# A nanobody against a Yanofskybacteria plasmid stabilization protein

The starting design was a 124-residue nanobody directed at a plasmid stabilization protein from Candidatus Yanofskybacteria, possibly one domain of it. The structures and all changes in binding were predicted computationally, and none was confirmed by measurement. Numbering is sequential along each chain.

Target: MNWSVIITEKAKKSLRRIPRSDYNIISNIIDKLKLNPFLSSVQKLKADTDTWRLRTGNYRIFLKLFPNEKVVFVLNVKRRTATTY

Starting nanobody: QVQLQESGGGLVQTGGSLRLSCKASGRLSSDYAVAWSRQAPGKQREFVASIFLKNGRTYYSGSVKGRFTVSRDNAKETVYLQMNDLKPEDSAVYYCAAFKIFTGLSLDDSSEYWGRGTQVTVSS

Folding the sequences together gives this model.
């Protein structure tokens, strides 16, 4: 039932640069996605893919979901700015 | 650790076909997904196609769906990208990548391995 995770090197690099408390929050949210990816504040991006955006505090987490494989693909983590609201 | 090498790129006319290969020097076990991406000069790298090795399921970007096919040869540790009905906008360096699937978030282990790329050029 639990989902597995792929995480890009780009997303990992971003996560290494943030405060530990923010990392712990993001890690806990990803763990919750592994149980049910649709319980979070997830928004589908309007590109030509199933790319989703998850808002958490000062961050946006960009994801792809693969329900058949039960995989959450973490594409990027960005800090909120005027362009990422 | 996995090392990847792409091959099969070249020059082809519009409407033509090419088959790219992505050969792994290490084992690609079922806990990997393999993806093709491409990057044209002055543009960001974009997703093209992928295959999950556990179940063989494939995914395609909208711009290539119906024209490109990704497949795997389990015996040779090779993933292929068959590209048909090529267009000038398909011209790019094509990269394959292997992404390890984890049960949890890990920042310390390498999880993403890239080839050096192969050039595809589609002339008018």
């Amino acid at each position: 039932m639990n989902w597995s995770v792929i995480i890009t090197e780009k997303a990992k690099k971003s996560l290494r640069r943030i405060p530990r408390s923010d990392y712990n929050i993001i890690s806990n949210i990803i763990d919750k996605l592994k149980l049910n990816p649709f319980l979070s504040s997830v928004q589908k991006l309007k590109a030509d893919t199933d790319t989703w955006r998850l808002r958490t505090g000062n961050y946006r987490i960009f994801l792809k979901l693969f329900p058949n494989e039960k995989v959450v693909f973490v594409l990027n983590v960005k800090r909120r700015t005027a362009t990422t609201y | 650790q996995v090392q990847l090498q792409e091959s099969g790129g070249g020059l082809v006319q519009t409407g033509g076909s090419l088959r790219l290969s992505c050969k792994a020097s290490g084992r690609l076990s079922s806990d990997y997904a393999v993806a093709w991406s491409r990057q044209a000069p002055g543009k960001q790298r974009e997703f093209v196609a992928s295959i999950f090795l556990k179940n063989g399921r494939t995914y395609y970007s909208g711009s290539v769906k119906g024209r490109f096919t990704v497949s795997r040869d389990n015996a040779k540790e090779t993933v292929y990208l068959q590209m048909n009905d090529l267009k000038p906008e398909d011209s790019a360096v094509y990269y394959c990548a292997a992404f390890k699937i984890f049960t949890g978030l890990s920042l310390d282990d390498s999880s993403e391995y890239w080839g050096r790329g192969t050039q595809v050029t589609v002339s008018s």

The nanobody sat against the target through two loops. In CDR2, F52, N55, R57 and Y59 gathered around target F66, N68, E69 and V71. In CDR3, F99 and I101 covered target strand residue I6, while L105 and L107 reached toward the helices near target Y23. Each variant was compared with the baseline, the best design up to that point.

## N55S/F99Y/G104S

As a result of N55S/F99Y/G104S, predicted affinity was gained, and this variant became the baseline. In CDR2, the smaller S55 kept the hydrogen bond to target E69 without packing against it. In CDR3, Y99 retained an aromatic ring against target I6 and F73, and S104, like the glycine, only grazed target K34. Binder S111 added a hydrogen bond to target E9. No single replacement could be credited.

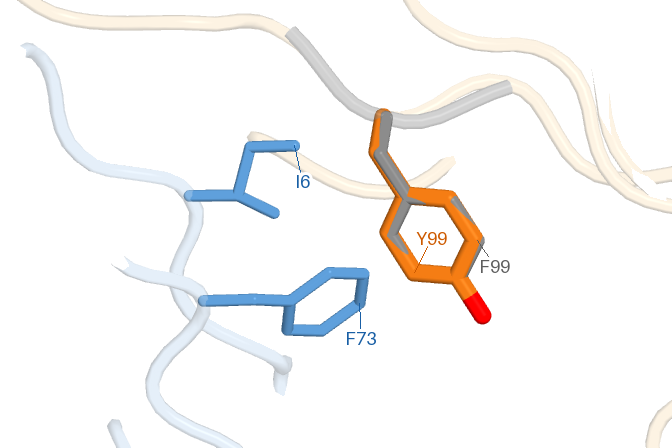
F99Y beside target I6 and F73, with the old side chain gray, the new one orange and target residues blue. The close-ups each come from a single predicted structure, whose polar contacts are dashed; only those that persist from model to model count as bonds in the text.

## F52Y/F102I

With F52Y/F102I, the modelled association seemed to deteriorate sharply, and no reliable pose emerged. F52 had rested on target F66, E69 and V71, where an added hydroxyl might fit poorly. F102 had formed a backbone hydrogen bond with target V5. Their effects could not be separated.

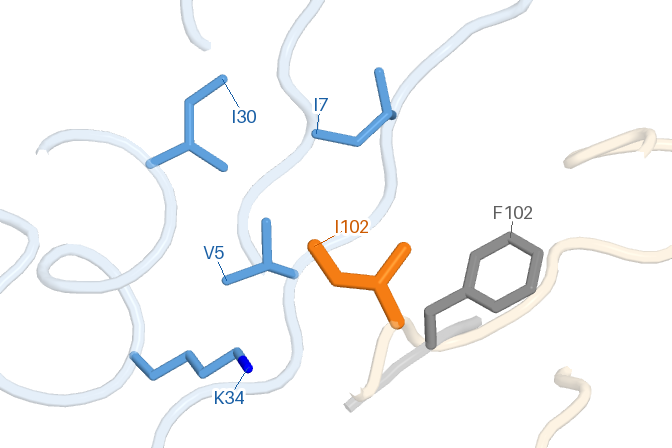
F102I with target V5, I7, I30 and K34.

## F52N/S104W/L105I

When F52N/S104W/L105I was introduced, the computed verdict was severe impairment, with the placement left uncertain. Asparagine replaced the ring at 52 with a small polar group, tryptophan added bulk near target K34, and isoleucine reshaped the side chain that had lain against target I7 and S27. Any of these could have been responsible.

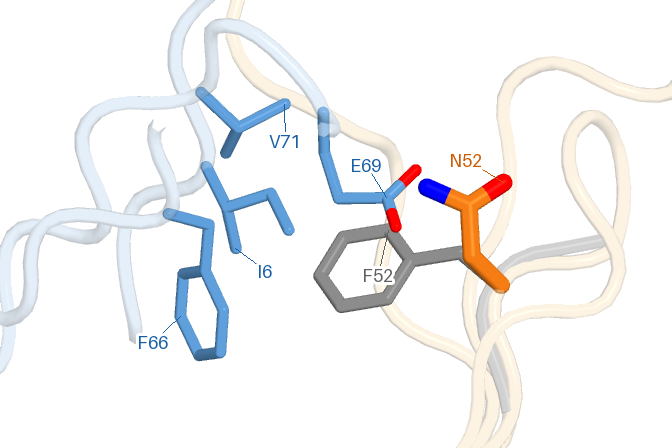
F52N, laid onto the baseline pose, with target I6, F66, E69 and V71.

## Y59W/E112Q

On introducing Y59W/E112Q, we saw much looser predicted binding and no trustworthy pose. Y59 had packed against target F66 and E69 and hydrogen-bonded to E69, an arrangement that a larger ring without the hydroxyl might not reproduce. E112, late in CDR3, had contacted target T8 and E9, so its replacement may also have mattered.

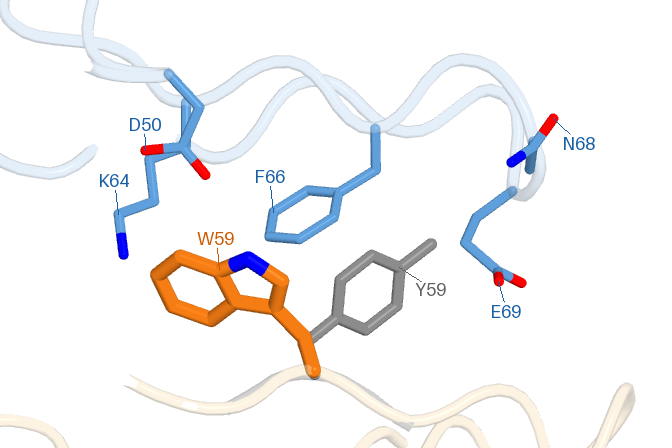
Y59W, laid onto the baseline pose, with target K64, F66 and E69.

## F102V/L105P

F102V/L105P brought a gain in predicted affinity and was carried forward. P105 lay against target V5, I7 and K34, where leucine had touched I7 and S27. V102 only skimmed the target strand, without the backbone bond to V5. Binder F47 reached target K64 and S106 gained a backbone hydrogen bond to target K12, although S111 lost its hydrogen bonds and E112 neared the like-charged target E9. Proline may have stiffened CDR3 in a useful shape, but it was not tested alone.

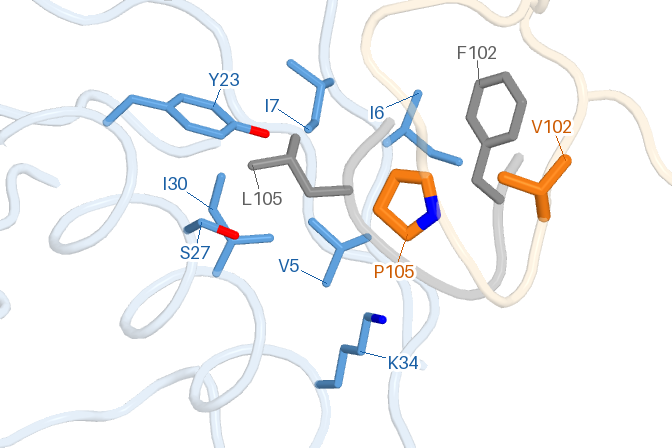
L105P and F102V with target V5, I7, S27 and K34.

## Y99P/I101F

With Y99P/I101F, the association seemed to deteriorate greatly in the model, which settled on no dependable pose. Proline removed the ring that had covered target I6 and F73 and restricted the start of CDR3. Phenylalanine may have been too bulky for the place isoleucine occupied on target I6 and V71.

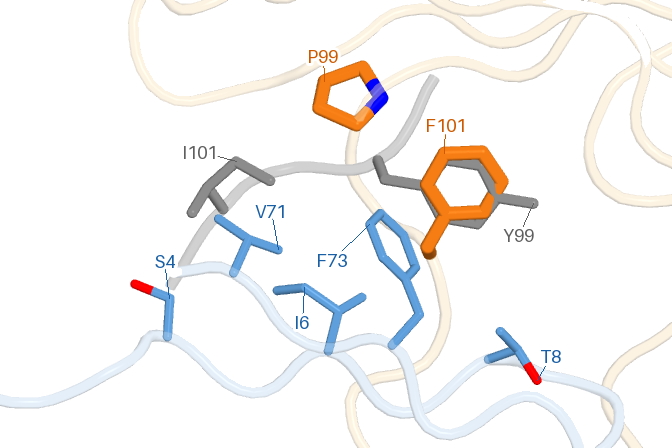
I101F and Y99P, laid onto the baseline pose, with target I6, V71 and F73.

## F52L/Y59D

For F52L/Y59D, the predicted verdict was major impairment, and the binder could not be placed with confidence. Both CDR2 rings that had met target F66 were gone. Aspartate also put a negative charge where tyrosine had bonded to target E69, which would be expected to repel it.

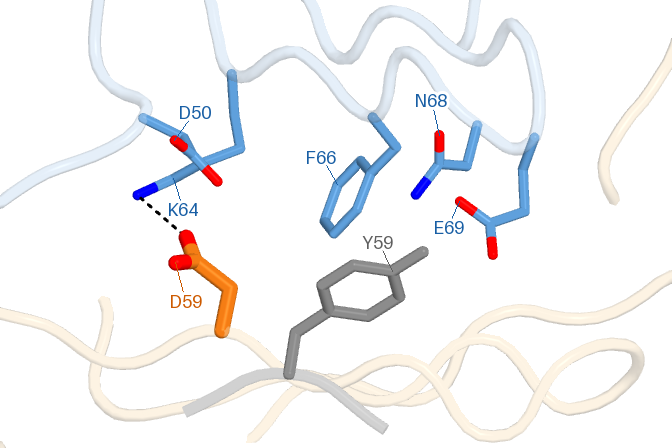
Y59D with target D50, K64, F66 and E69.

## I101P/P105L

Introducing I101P/P105L gave looser predicted binding. P101 touched target S4 and I6 but lost V71, while the restored L105 reached target I7, Y23 and S27. Binder V102 gained strand contacts, including the backbone bond to target V5, but F47 left target K64, and R57 and S106 each lost a hydrogen bond. Weaker coverage of V71 and the loss of P105 were both plausible causes.

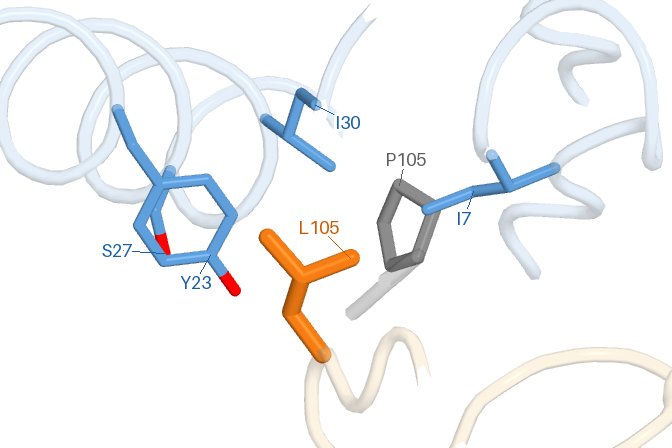
P105L with target I7, Y23 and S27, the baseline binder laid onto the new pose.

## I101N/D109K

As a result of I101N/D109K, much predicted affinity was lost. N101 hydrogen-bonded to target S4 instead of packing on I6 and V71, probably a poor trade on a nonpolar patch. K109 kept the backbone hydrogen bond to target K12, though it brought a positive charge near that lysine.

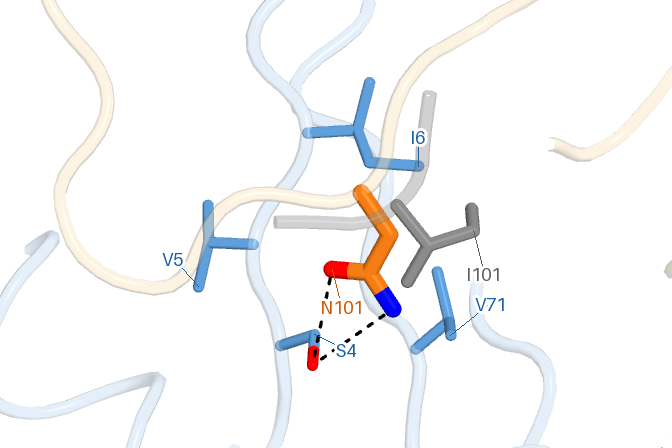
I101N with target S4, I6 and V71.

## F52Y/I101L

With F52Y/I101L, the computed association seemed far weaker, and its geometry was unresolved. Both replacements were chemically mild: an added hydroxyl at 52 and a shifted branch at 101. Both original residues had touched target V71, suggesting that this patch was sensitive to shape as well as hydrophobicity.

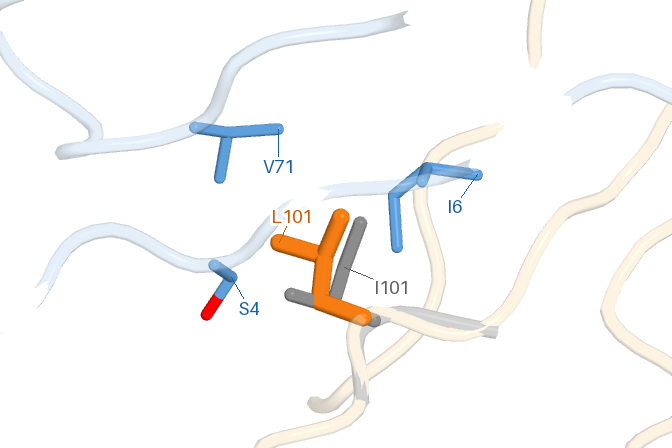
I101L, laid onto the baseline pose, with target S4, I6 and V71.

## R57K/L107V

Once R57K/L107V was introduced, the modelled verdict was impairment. R57 had formed a salt bridge with target E69 and a hydrogen bond to the backbone of N68, whereas lysine hardly reached either despite its matching charge. The shorter V107 kept target K12, L15 and the backbone bond to R16, but lost Y23. Reach seemed to matter at one or both positions.

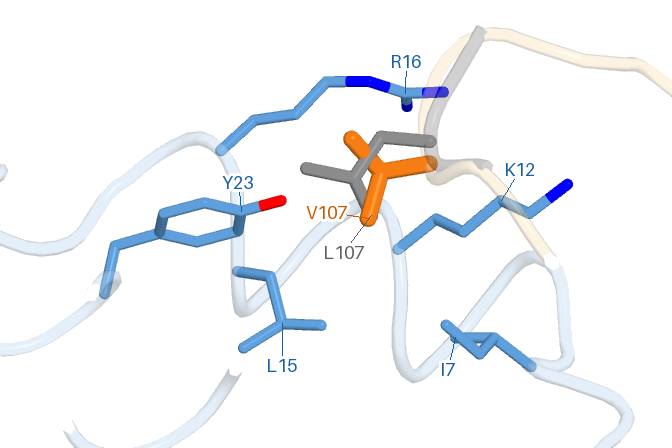
L107V with target K12, L15, R16 and Y23.

## A33L/S110E

With A33L/S110E we saw tighter predicted binding, and the variant became the baseline. In CDR1, alanine had made no steady contact, but L33 extended to target I6 and F73. Position 110 made no lasting contact before or after, so added nonpolar packing was the likelier, though unisolated, explanation. Binder V102 regained its backbone bond to target V5, L107 packed against target R16, and S111 bonded to target K12. Binder F47 left target K64, and R57 lost its bond to target N68.

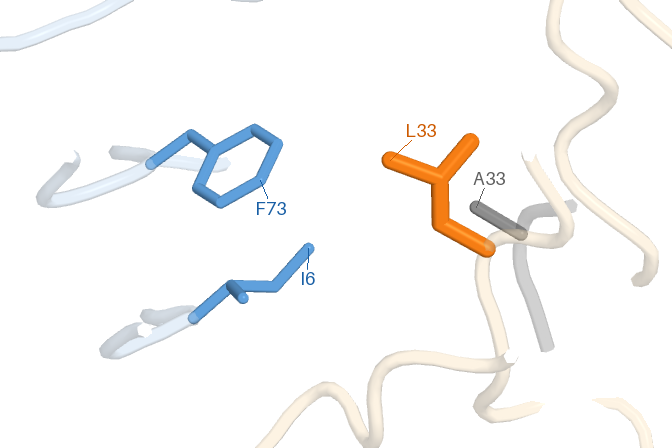
A33L with target I6 and F73.

## Y59R/S106R/E112S

Y59R/S106R/E112S caused a large loss of predicted affinity. R59 stayed on target F66 and formed a salt bridge with target D50, but gave up E69. R106 kept the backbone bond to target K12 while adding a like charge nearby. S112 lost the packing on target T8 and E9 and the bond to the E9 backbone. The new salt bridge apparently could not compensate.

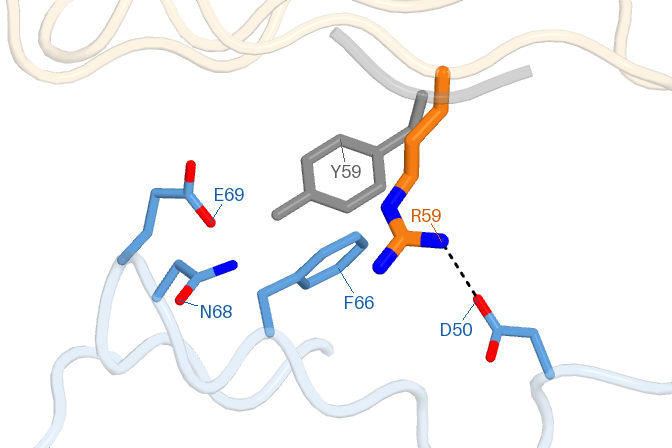
Y59R with target D50, F66 and E69.

## I101N/S106T

With I101N/S106T, the modelled association seemed to deteriorate markedly. N101 again bonded to target S4 and lost V71, this time still touching I6. T106 preserved the backbone bond to target K12. Two large losses with different partner replacements pointed toward asparagine at 101 as the shared problem.

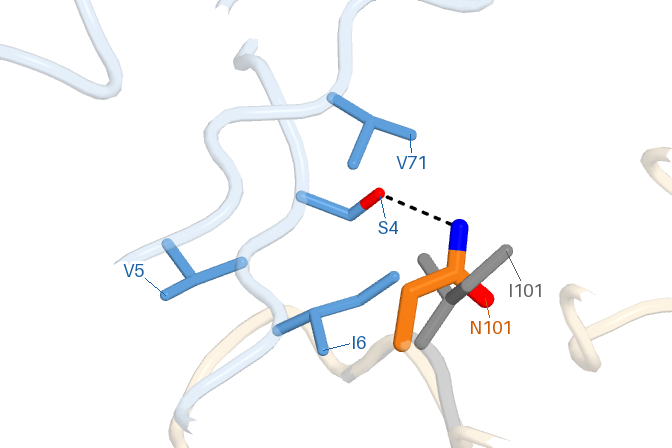
I101N with target S4, I6 and V71.

## F52Y/E112D

When F52Y/E112D was introduced, the prediction was heavy impairment, without a credible pose. Aspartate shortened the side chain that had lain along target T8 and E9. Every variant containing F52Y had fared this badly, which cast suspicion on its hydroxyl near target F66 and V71.

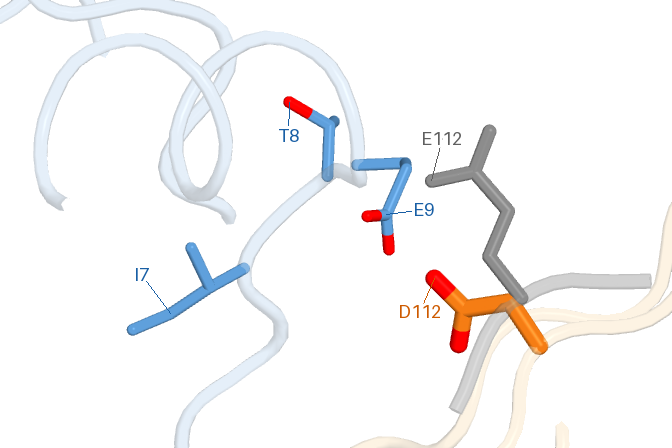
E112D, laid onto the baseline pose, with target I7, T8 and E9.

## S55N/S104G

On introducing S55N/S104G, which restored two starting residues, we saw looser predicted binding. N55 kept the hydrogen bond to target E69 and added packing there, G104 still only brushed target K34, and binder E112 lost touch with target T8. These small shifts did not explain the result, but at least one serine appeared useful.

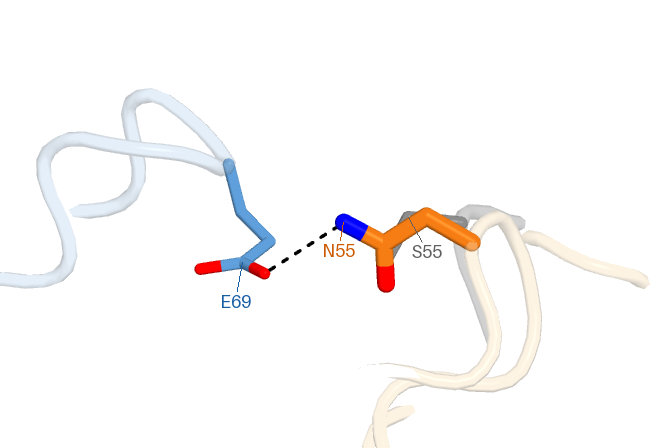
S55N with target E69.

## F52L/Y99P

As a result of F52L/Y99P, predicted affinity fell steeply, and no convincing pose remained. The variant removed one ring from target F66 and V71 and another from target I6 and F73. Each replacement had already appeared in a similarly poor variant, so either might have sufficed.

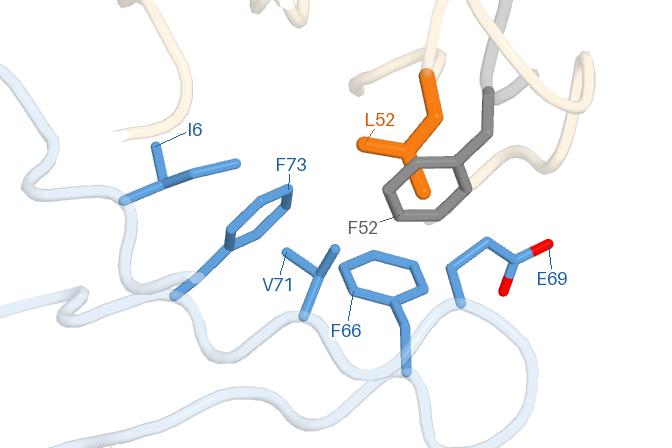
F52L with target I6, F66, V71 and F73.

## The resulting design

The best design combined A33L/N55S/F99Y/F102V/G104S/L105P/S110E. It was predicted to bind far better than the start, with a confidently modelled interface.

Final nanobody: QVQLQESGGGLVQTGGSLRLSCKASGRLSSDYLVAWSRQAPGKQREFVASIFLKSGRTYYSGSVKGRFTVSRDNAKETVYLQMNDLKPEDSAVYYCAAYKIVTSPSLDDESEYWGRGTQVTVSS

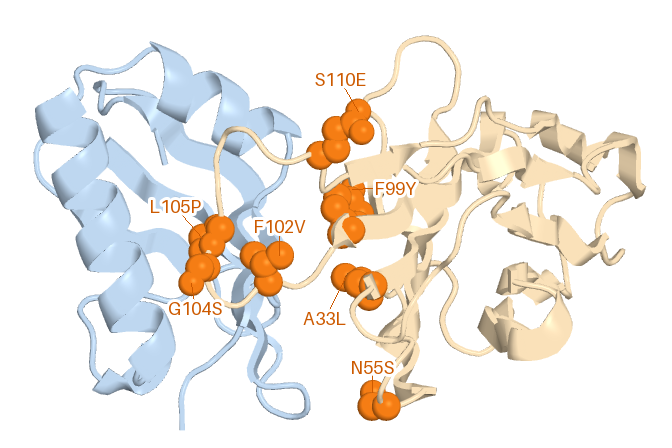
The whole final complex, with the target pale blue, the binder pale orange and side chains that differ from the start as orange spheres.

## What the predictions favored

The predictions favored close nonpolar coverage of target I6, F66, V71 and F73, supplied by binder L33, F52, an aromatic ring at 99, and I101. Around target E69, they favored hydrogen-bond donors: S55, the long, charged R57, and Y59, which also covered F66. Along CDR3, the preferred design paired V102 with the backbone of target V5, set P105 against target V5 and I7, and used L107 to reach target L15 and Y23. Binder S106, D109 and S111 bonded to target K12, while E112 lay along target T8 and E9.

The predictions argued against replacing F52, Y59 or I101, even with similar residues, and against proline at 99 or the R57K/L107V pair. Because replacements always came in groups, these preferences remained inferences. Overall, the models favored extending the nonpolar contact over trading it for a new hydrogen bond or salt bridge.